User: The target is a core-binding (CB) domain-containing protein from Acetobacter.

Target sequence: MAKAVWKKVVPGIYLRGEMQYQVKIARKGRTVVETFDSLAEAQRFRLKTITEIDGGVYVDPFREKETTLLDLLLRYEEEVTPTKKGARQETSVLRMWREQEWSSLPIASISPSHVIEWRNEKVKAGKAPTTVSNAMNTLSAVFS

Starting binder: NAEEFLKKEFEILKKLFKKSEELIKEYAKRPGSTEKEVEKALMKLFKKYKKKHGFLSPDIFYFVLQFSLFRIRLKFAQ

Backbone model:
Amino acid sequence: MAKAVWKKVVPGIYLRGEMQYQVKIARKGRTVVETFDSLAEAQRFRLKTITEIDGGVYVDPFREKETTLLDLLLRYEEEVTPTKKGARQETSVLRMWREQEWSSLPIASISPSHVIEWRNEKVKAGKAPTTVSNAMNTLSAVFS
Amino acid sequence: NAEEFLKKEFEILKKLFKKSEELIKEYAKRPGSTEKEVEKALMKLFKKYKKKHGFLSPDIFYFVLQFSLFRIRLKFAQ
């Protein structure tokens, strides 16, 4: 890594080395910092982000990184499951998903691989196809 | 055999998800991109994969789709 010196190249955009363009935005109580390989990408991001902040539609990346599958499962069980006829069966399935070690990961860190490996493991163990399918469909509903 | 089928399916779904992530990232970087635009592009990608790989188990394919749509909503929604 070259020297850690950032040079301002345009308002709100800083360059380190040859290709590290950092965007810094401090606006309406939000601080956004991102790095890009080109000035064009950095300027595009800056304009978009400012427009989103001013328009009140900005999505905070920390929220995506902080929300866990467990959070979603609990919210779904609180808000949706009580309104369904199969609530007891669904609650049992949701409990099983909450018990997976990876359920405490942020959504950003979860990959379909976690779910596919779970499904393949259950198929290899001889679990009834409808049991596996019901659990999968319940999880899909949580994300829908 | 069954194990070989699951392995092949898994590799295809991993590739699909990787392409989905790349797509979402590209749209998120563009000025003025909307949630509906990226959802439309994602649906085209999934439709293409379903047509090419008709053997994919519907339940797991549907899950990968719903998960990817959810990630779009988190990325773009207020």
């Amino acid at each position: 890594m070259a020297k850690a010196v950032w040079k301002k190249v345009v308002p709100g955009i800083y360059l380190r080395g040859e290709m590290q363009y950092q965007v810094k935005i401090a606006r309406k109580g939000r601080t956004v910092v991102e790095t890009f390989d080109s000035l064009a990408e950095a300027q595009r991001f800056r304009l978009k982000t400012i427009t989103e902040i001013d328009g009140g539609v900005y999505v905070d990346p920390f929220r995506e990184k902080e929300t866990t599958l467990l959070d979603l499962l609990l919210r779904y069980e609180e808000e949706v499951t009580p309104t369904k006829k199969g609530a007891r069966q669904e609650t049992s399935v949701l409990r099983m998903w909450r018990e997976q070690e990876w359920s405490s990961l942020p959504i950003a860190s979860i990959s379909p691989s976690h779910v596919i490996e779970w499904r393949n493991e259950k198929v290899k163990a001889g679990k009834a196809p409808t049991t596996v399918s019901n659990a999968m469909n319940t999880l899909s509903a949580v994300f829908s | 055999n069954a194990e070989e089928f699951l392995k092949k399916e898994f590799e295809i779904l991993k590739k699909l998800f990787k392409k989905s992530e790349e797509l979402i990232k590209e749209y998120a970087k563009r000025p003025g991109s909307t949630e509906k635009e990226v959802e439309k592009a994602l649906m085209k990608l999934f439709k293409k994969y379903k047509k090419k790989h008709g053997f994919l188990s519907p339940d797991i394919f549907y899950f990968v789709l719903q998960f990817s749509l959810f990630r779009i909503r988190l990325k773009f929604a207020q």

Reply: Every structure and binding effect here is a computer prediction, not a measurement.

User: The binder's loop residue Arg30 has no stable target contact, and its Gln78 grazes target Val57, Tyr58 and Val59. How is binding affected by p.Arg30Asn + p.Gln78Ala?

Reply: It isn't, really, in the prediction. Neither new residue holds a contact, so the glutamine's light touch seems dispensable. The starting binder remains the parent sequence.

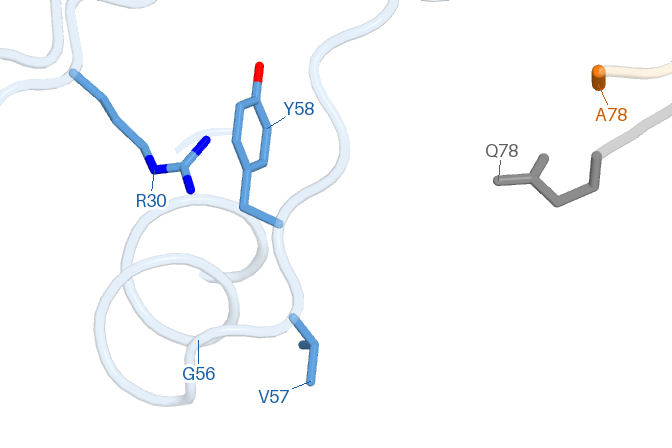
The p.Gln78Ala site near target Arg30, Gly56, Val57 and Tyr58, with the old side chain gray, the new one orange and target residues blue. Here and below, any dashes link polar atoms that lie close in one sampled model; the text goes by what most predictions agree on, which may be fewer bonds.

User: In binder helix 1, Phe17 rests on target Pro112, while Ala28 has no steady partner. Is the p.Phe17Gln + p.Ala28Ser mutant a tighter or looser binder?

Reply: Neither; predicted affinity roughly matches the parent sequence, which stays. Gln17 keeps the Pro112 contact and hydrogen-bonds to target Ser111, while Ser28 stays unengaged. Binder Arg71 loses its hydrogen bond to the target's Ile107 backbone, so gains and losses may cancel.

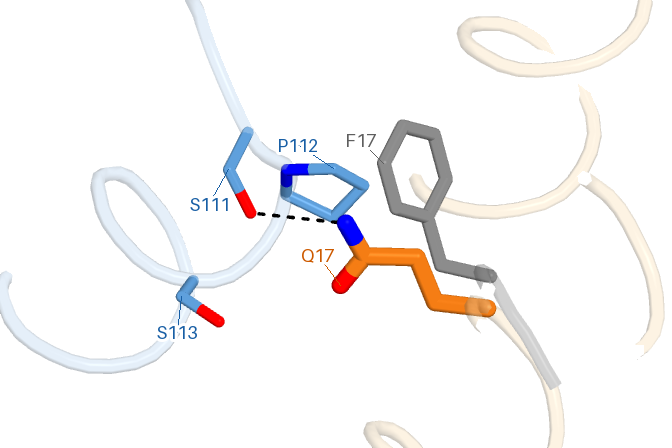
The p.Phe17Gln site with target Ser111, Pro112 and Ser113.

User: Binder Lys14, in helix 1, brushes target Ser113. Imagine a version differing only by p.Lys14Glu. How would its affinity compare?

Reply: Comparable, as modelled, so the mutation isn't kept. Glu14 brushes the same serine, and charge appears to matter little at this edge of the interface.

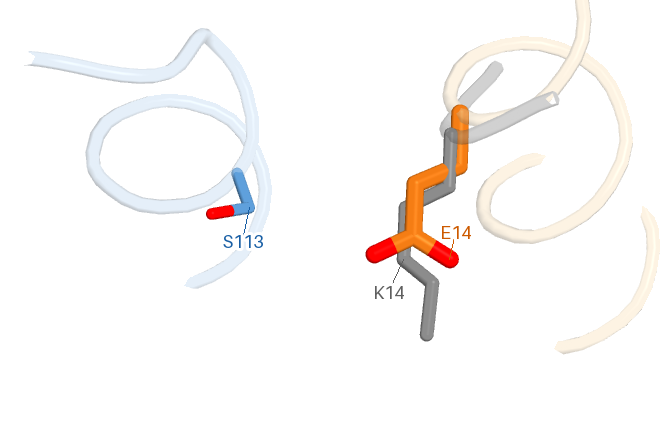
The p.Lys14Glu site beside target Ser113.

User: In binder helix 3, Phe70 lies against target Leu72, Ile107 and Phe143, and Arg71 hydrogen-bonds to the Ile107 backbone. Would p.Phe70Tyr + p.Arg71Ile be worth keeping?

Reply: Yes, predicted binding improves, and this becomes the parent sequence. Tyr70 keeps the same hydrophobic partners, while Ile71 only skims Ile107. An uncharged residue may suit this nonpolar patch better than arginine, but the contacts don't explain the gain, and neither mutation can be credited alone.

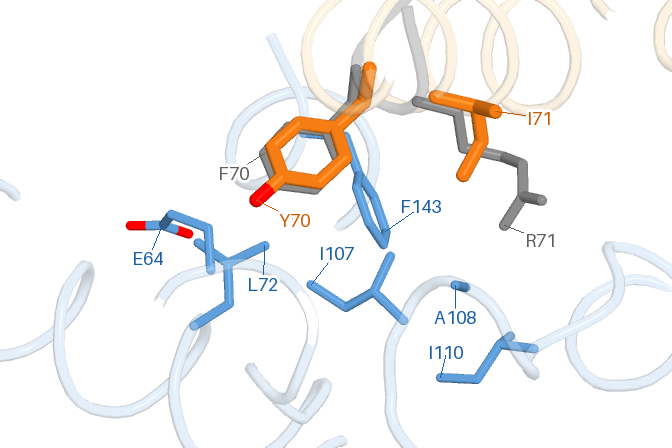
The p.Phe70Tyr + p.Arg71Ile sites with target Glu64, Leu72, Ile107, Ala108, Ile110 and Phe143.

User: Binder Phe63, in helix 3, nestles among target Pro112, Val115, Met136, Leu139 and Phe143. Say whether p.Phe63Val raises binding.

Reply: It doesn't; it lowers predicted binding sharply and is rejected. Val63 reaches only Met136, probably leaving a hydrophobic pocket largely unfilled. Binder Leu6 and Phe10 also lose touch with target Lys124 and Glu117, respectively. New contacts from binder Tyr27, Arg30 and Pro31 to target Lys24 and Tyr14 don't compensate.

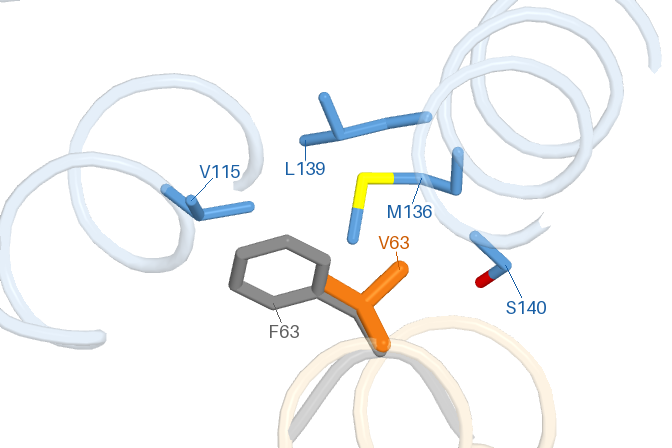
The p.Phe63Val site with target Val115, Met136, Leu139 and Ser140, the old binder overlaid on the new pose.

User: Neither Lys8 in binder helix 1 nor Val38 in helix 2 steadily touches the target. How is binding affected by p.Lys8Arg + p.Val38Ala?

Reply: Hardly at all, by the calculation. The replacements make no lasting contact either, which likely explains it. The parent sequence stands.

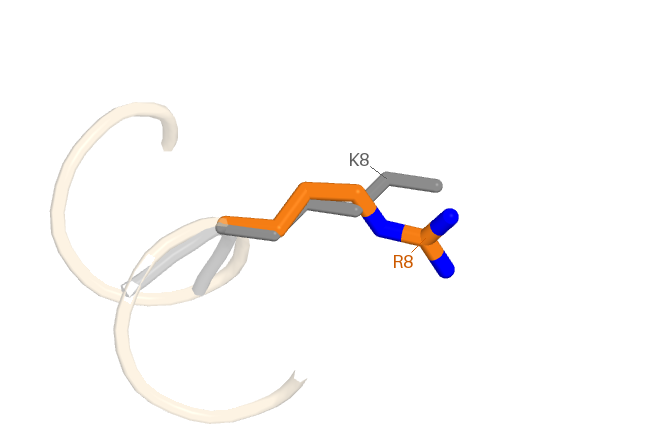
The p.Lys8Arg site, with no target residue near enough to draw.

User: Binder Lys14 grazes target Ser113, and Ile60, in helix 3, sits against target Ile116 and Met136. Is the p.Lys14Pro + p.Ile60Tyr mutant tighter or looser?

Reply: Much looser in the prediction, so it is dropped. Pro14 meets Ile116, and Tyr60 contacts target Val115, Ile116 and Met136 and hydrogen-bonds to the Pro112 backbone. However, the binder shifts: its Phe10 picks up target Asn120, while its Leu6 leaves Asn120, Val123 and Lys124. Proline may distort helix 1, the bulky tyrosine may displace the binder, or both.

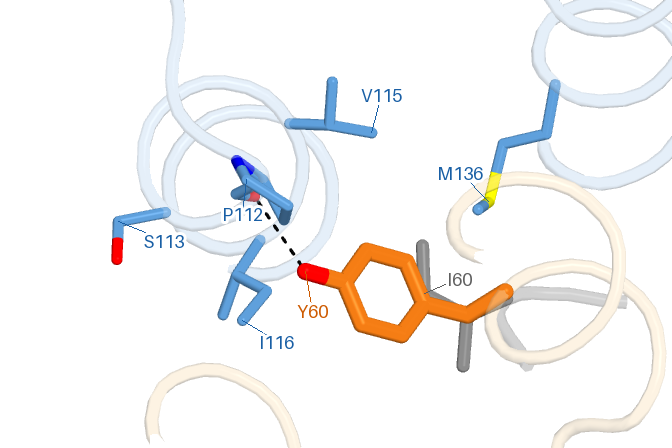
The p.Ile60Tyr site with target Pro112, Ser113, Val115, Ile116 and Met136, the old binder overlaid on the new pose.

User: Binder Phe17 rests on target Pro112, and Asp59, in helix 3, lightly touches target Ser133, Met136 and Asn137. How would affinity compare with p.Phe17Tyr + p.Asp59Val?

Reply: The computed affinity is roughly unchanged, and neither is kept. Tyr17 stays on Pro112, joined by binder Val64, and Val59 settles against Ser133 and Met136. Binder Leu6 loses target Lys124, and binder Ser57 loses its hydrogen bond to target Arg119, perhaps offsetting the added packing.

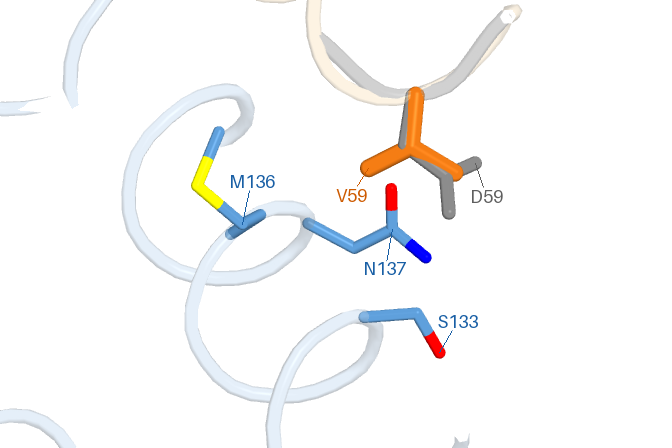
The p.Asp59Val site with target Ser133, Met136 and Asn137, the old binder overlaid on the new pose.

User: Phe10, in binder helix 1, covers target Ser113, Ile116 and Glu117. Would p.Phe10Trp be worth adopting?

Reply: No, predicted binding declines. Trp10 keeps Ser113 and Ile116 but loses Glu117, suggesting that the larger ring fits this stretch of target helix less well.

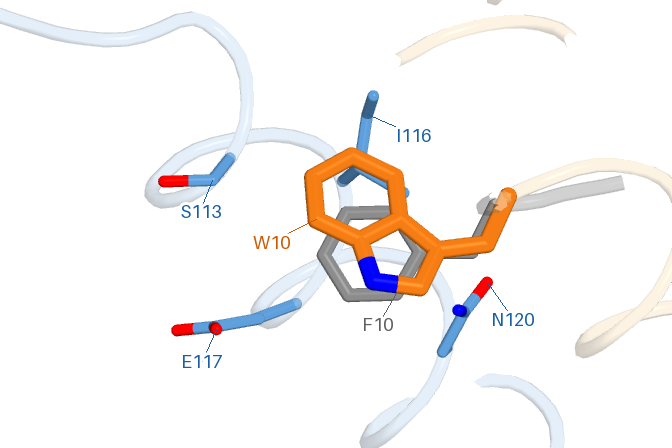
The p.Phe10Trp site with target Ser113, Ile116, Glu117 and Asn120.

User: Gln66, in binder helix 3, leans on target Ser144. Does p.Gln66Met raise binding?

Reply: It doesn't; modelled binding is flat, and Gln66 stays. Met66 touches both Ser140 and Ser144 of the target. Binder Ala28 and Arg30 gain backbone hydrogen bonds to target Lys24, and binder Pro31 meets target Tyr14. Small polar serines probably offer methionine little hydrophobic reward.

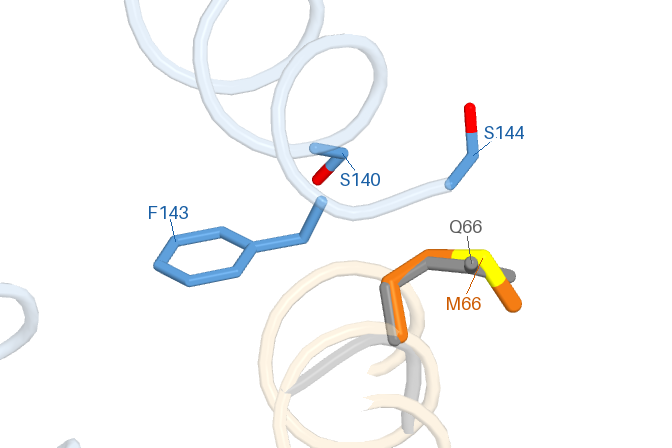
The p.Gln66Met site with target Ser140, Phe143 and Ser144, the old binder overlaid on the new pose.

User: Glu9, in binder helix 1, forms a salt bridge with target Arg119. How is binding affected by p.Glu9Arg?

Reply: Very negatively, in the prediction, so Glu9 stays. Arg9 puts a positive charge near Arg119, presumably turning attraction into repulsion. Binder Leu6 comes away from target Asn120, Val123 and Lys124. Binder Asp59 now pairs with Arg119 and binder Phe10 reaches Asn120, without making up the loss.

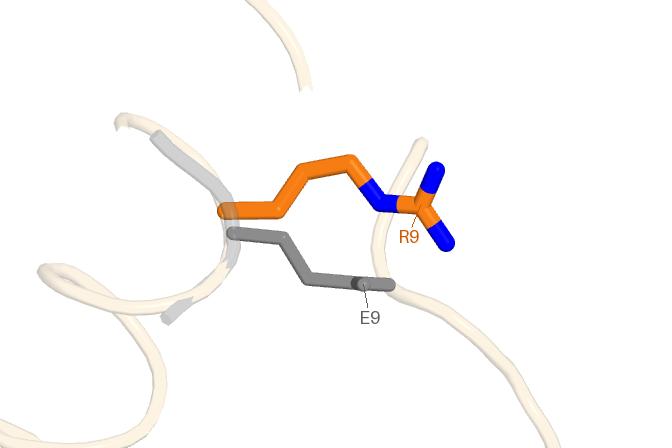
The p.Glu9Arg site, the old binder overlaid on the new pose, with no target residue near enough to draw.

User: Early in binder helix 1, Glu3 lies against target Lys124, and Leu6 against Asn120, Val123 and Lys124. Is the p.Glu3Ala + p.Leu6Tyr mutant tighter or looser?

Reply: Looser, as computed, and it is set aside. Ala3 holds no contact, and Tyr6 touches target Arg119, Asn120 and Val123, so both have let go of Lys124. Binder Ser57 loses its bond to Arg119, and binder Phe63 slips off target Met136. Losing an acid beside lysine or adding a bulky ring could each be responsible.

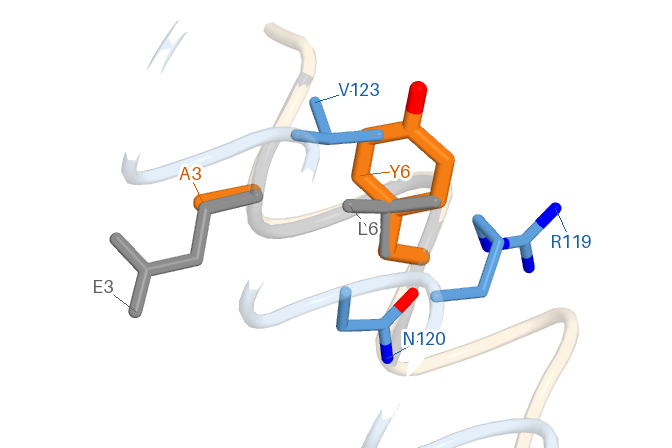
The p.Glu3Ala + p.Leu6Tyr mutant near target Arg119, Asn120 and Val123, the old binder overlaid on the new pose.

User: Binder Phe17 still rests on target Pro112. Imagine changing it alone, with p.Phe17Ile. How would affinity compare?

Reply: Predicted affinity is higher, making this the parent sequence. Ile17 keeps the Pro112 contact, and binder Phe67 gains one with target Ile107. The mutants carrying glutamine or tyrosine here showed no gain, so a compact hydrophobic side chain may be what lets the neighboring helix settle closer.

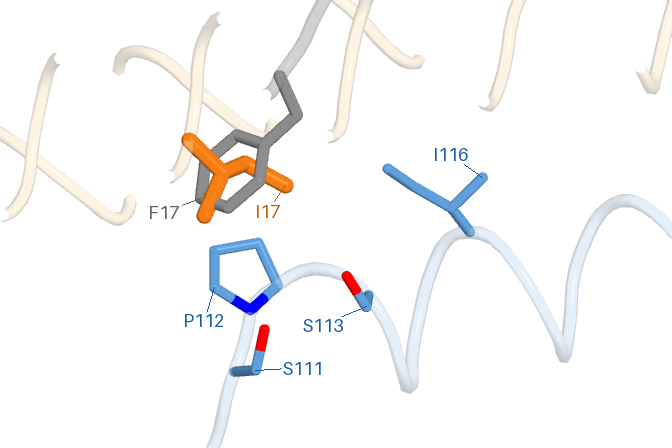
The p.Phe17Ile site with target Ser111, Pro112, Ser113 and Ile116.

User: In binder helix 3, Asp59 now hydrogen-bonds to target Ser133, and Arg73 to the backbone of target Phe143. Would p.Asp59Asn + p.Arg73Glu be worth keeping?

Reply: No, predicted binding falls steeply. The mutant can't be placed reliably on the target, so its contacts are unknown. Glutamate cannot donate a hydrogen bond as arginine does, and an earlier mutant tolerated valine at 59. That points toward Glu73 without isolating it.

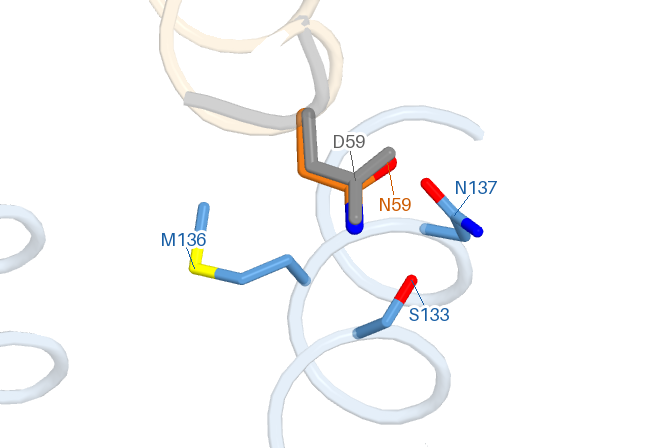
The p.Asp59Asn site with target Ser133, Met136 and Asn137, the mutant overlaid on the earlier design's pose.

User: In binder helix 3, Pro58 has no steady target partner, while Ile60 contacts target Ile116, Arg119 and Met136. Say whether p.Pro58Lys + p.Ile60Leu raises binding.

Reply: It doesn't; predicted binding is level, and the parent sequence holds. Lys58 stays unengaged, and Leu60 keeps isoleucine's partners, although the binder shifts and its Asp59 rests against target Ser133. A similarly sized aliphatic residue seems to serve equally well.

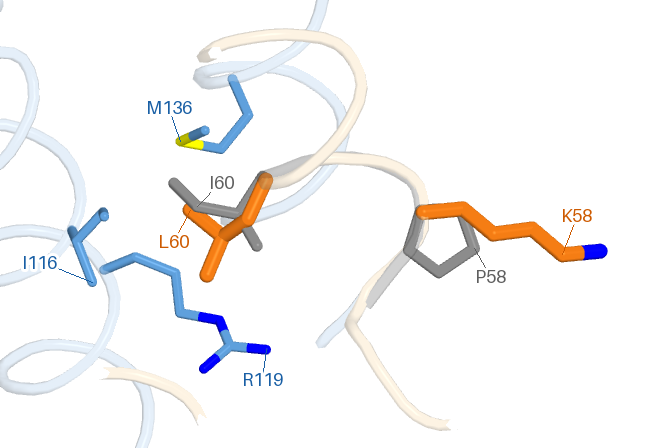
The p.Pro58Lys + p.Ile60Leu mutant near target Ile116, Arg119 and Met136, the old binder overlaid on the new pose.

User: Binder Asp59 has that hydrogen bond to target Ser133. How is binding affected by p.Asp59Ser?

Reply: Barely, according to the model, so it isn't adopted. The binder repositions, and Ser59 touches Ser133 without the bond. The acid thus looks dispensable, adding to the suspicion on Glu73 in the earlier pair.

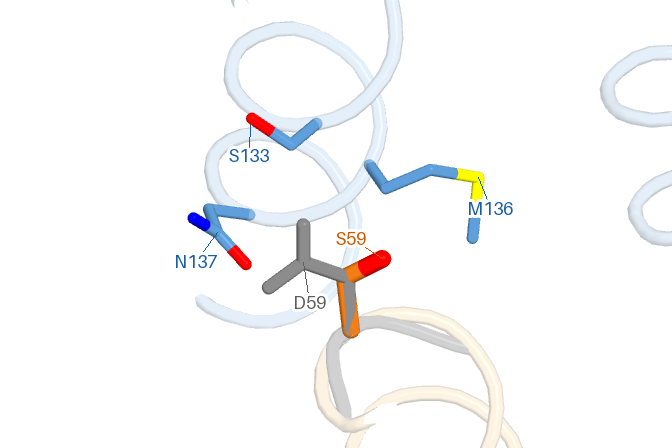
The p.Asp59Ser site with target Ser133, Met136 and Asn137, the old binder overlaid on the new pose.

User: Binder Lys14 skims target Ser113, and Phe67, in helix 3, lies among target Ile107, Ile110, Pro112 and Phe143. Is the p.Lys14Arg + p.Phe67Leu mutant tighter or looser?

Reply: Far looser, as predicted, and it isn't kept. Arg14 holds no contact, and Leu67 retains only Pro112 and Phe143. The binder shifts, its Leu74 reaching Ile107 and its Glu3 leaving target Lys124. Since position 14 tolerated glutamate, the lost ring is the likelier cause, though it isn't tested alone.

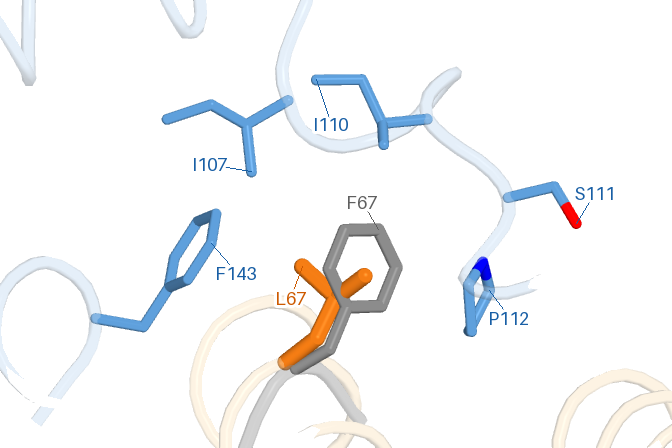
The p.Phe67Leu site with target Ile107, Ile110, Ser111, Pro112 and Phe143, the old binder overlaid on the new pose.

User: Which design comes out best, and what does this target want?

Reply: The best carries p.Phe17Ile + p.Phe70Tyr + p.Arg71Ile. It has a confidently modelled interface and is predicted to bind far better than the starting binder.

Final sequence: NAEEFLKKEFEILKKLIKKSEELIKEYAKRPGSTEKEVEKALMKLFKKYKKKHGFLSPDIFYFVLQFSLYIIRLKFAQ

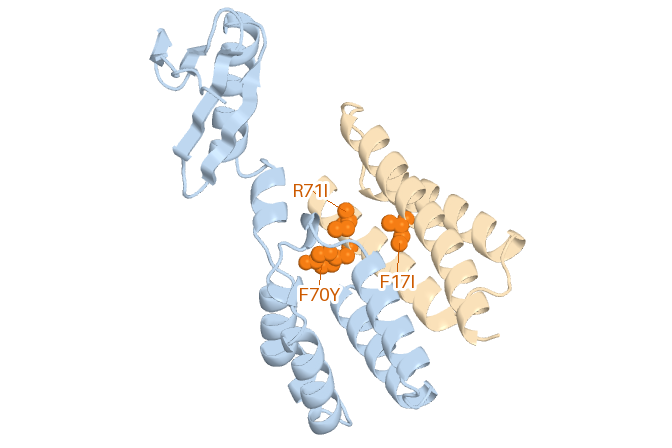
The final complex, target pale blue and binder pale orange, with side chains that differ from the start as orange spheres.

The predictions favor large aromatics along binder helix 3: Phe63 in the target's pocket around Val115, Met136 and Leu139, Phe67 over Ile107, Ile110 and Pro112, and Tyr70, adopted together with Ile71, against Leu72, Ile107 and Phe143. Binder position 60 suits isoleucine or leucine, and Arg73 is best left to bond with the target's Phe143 backbone.

On binder helix 1, they favor acidic Glu9 opposite target Arg119, Phe10 over target Ile116, compact Ile17 on target Pro112, and keeping Glu3 and Leu6 beside target Lys124. Binder positions 59 and 66 allow some variety, as do the tested positions off the interface.

They disfavor valine at binder position 63, arginine at 9 and tryptophan at 10. Judging only from paired mutations, also avoid leucine at 67, glutamate at 73, proline at 14 and tyrosine at 6 or 60.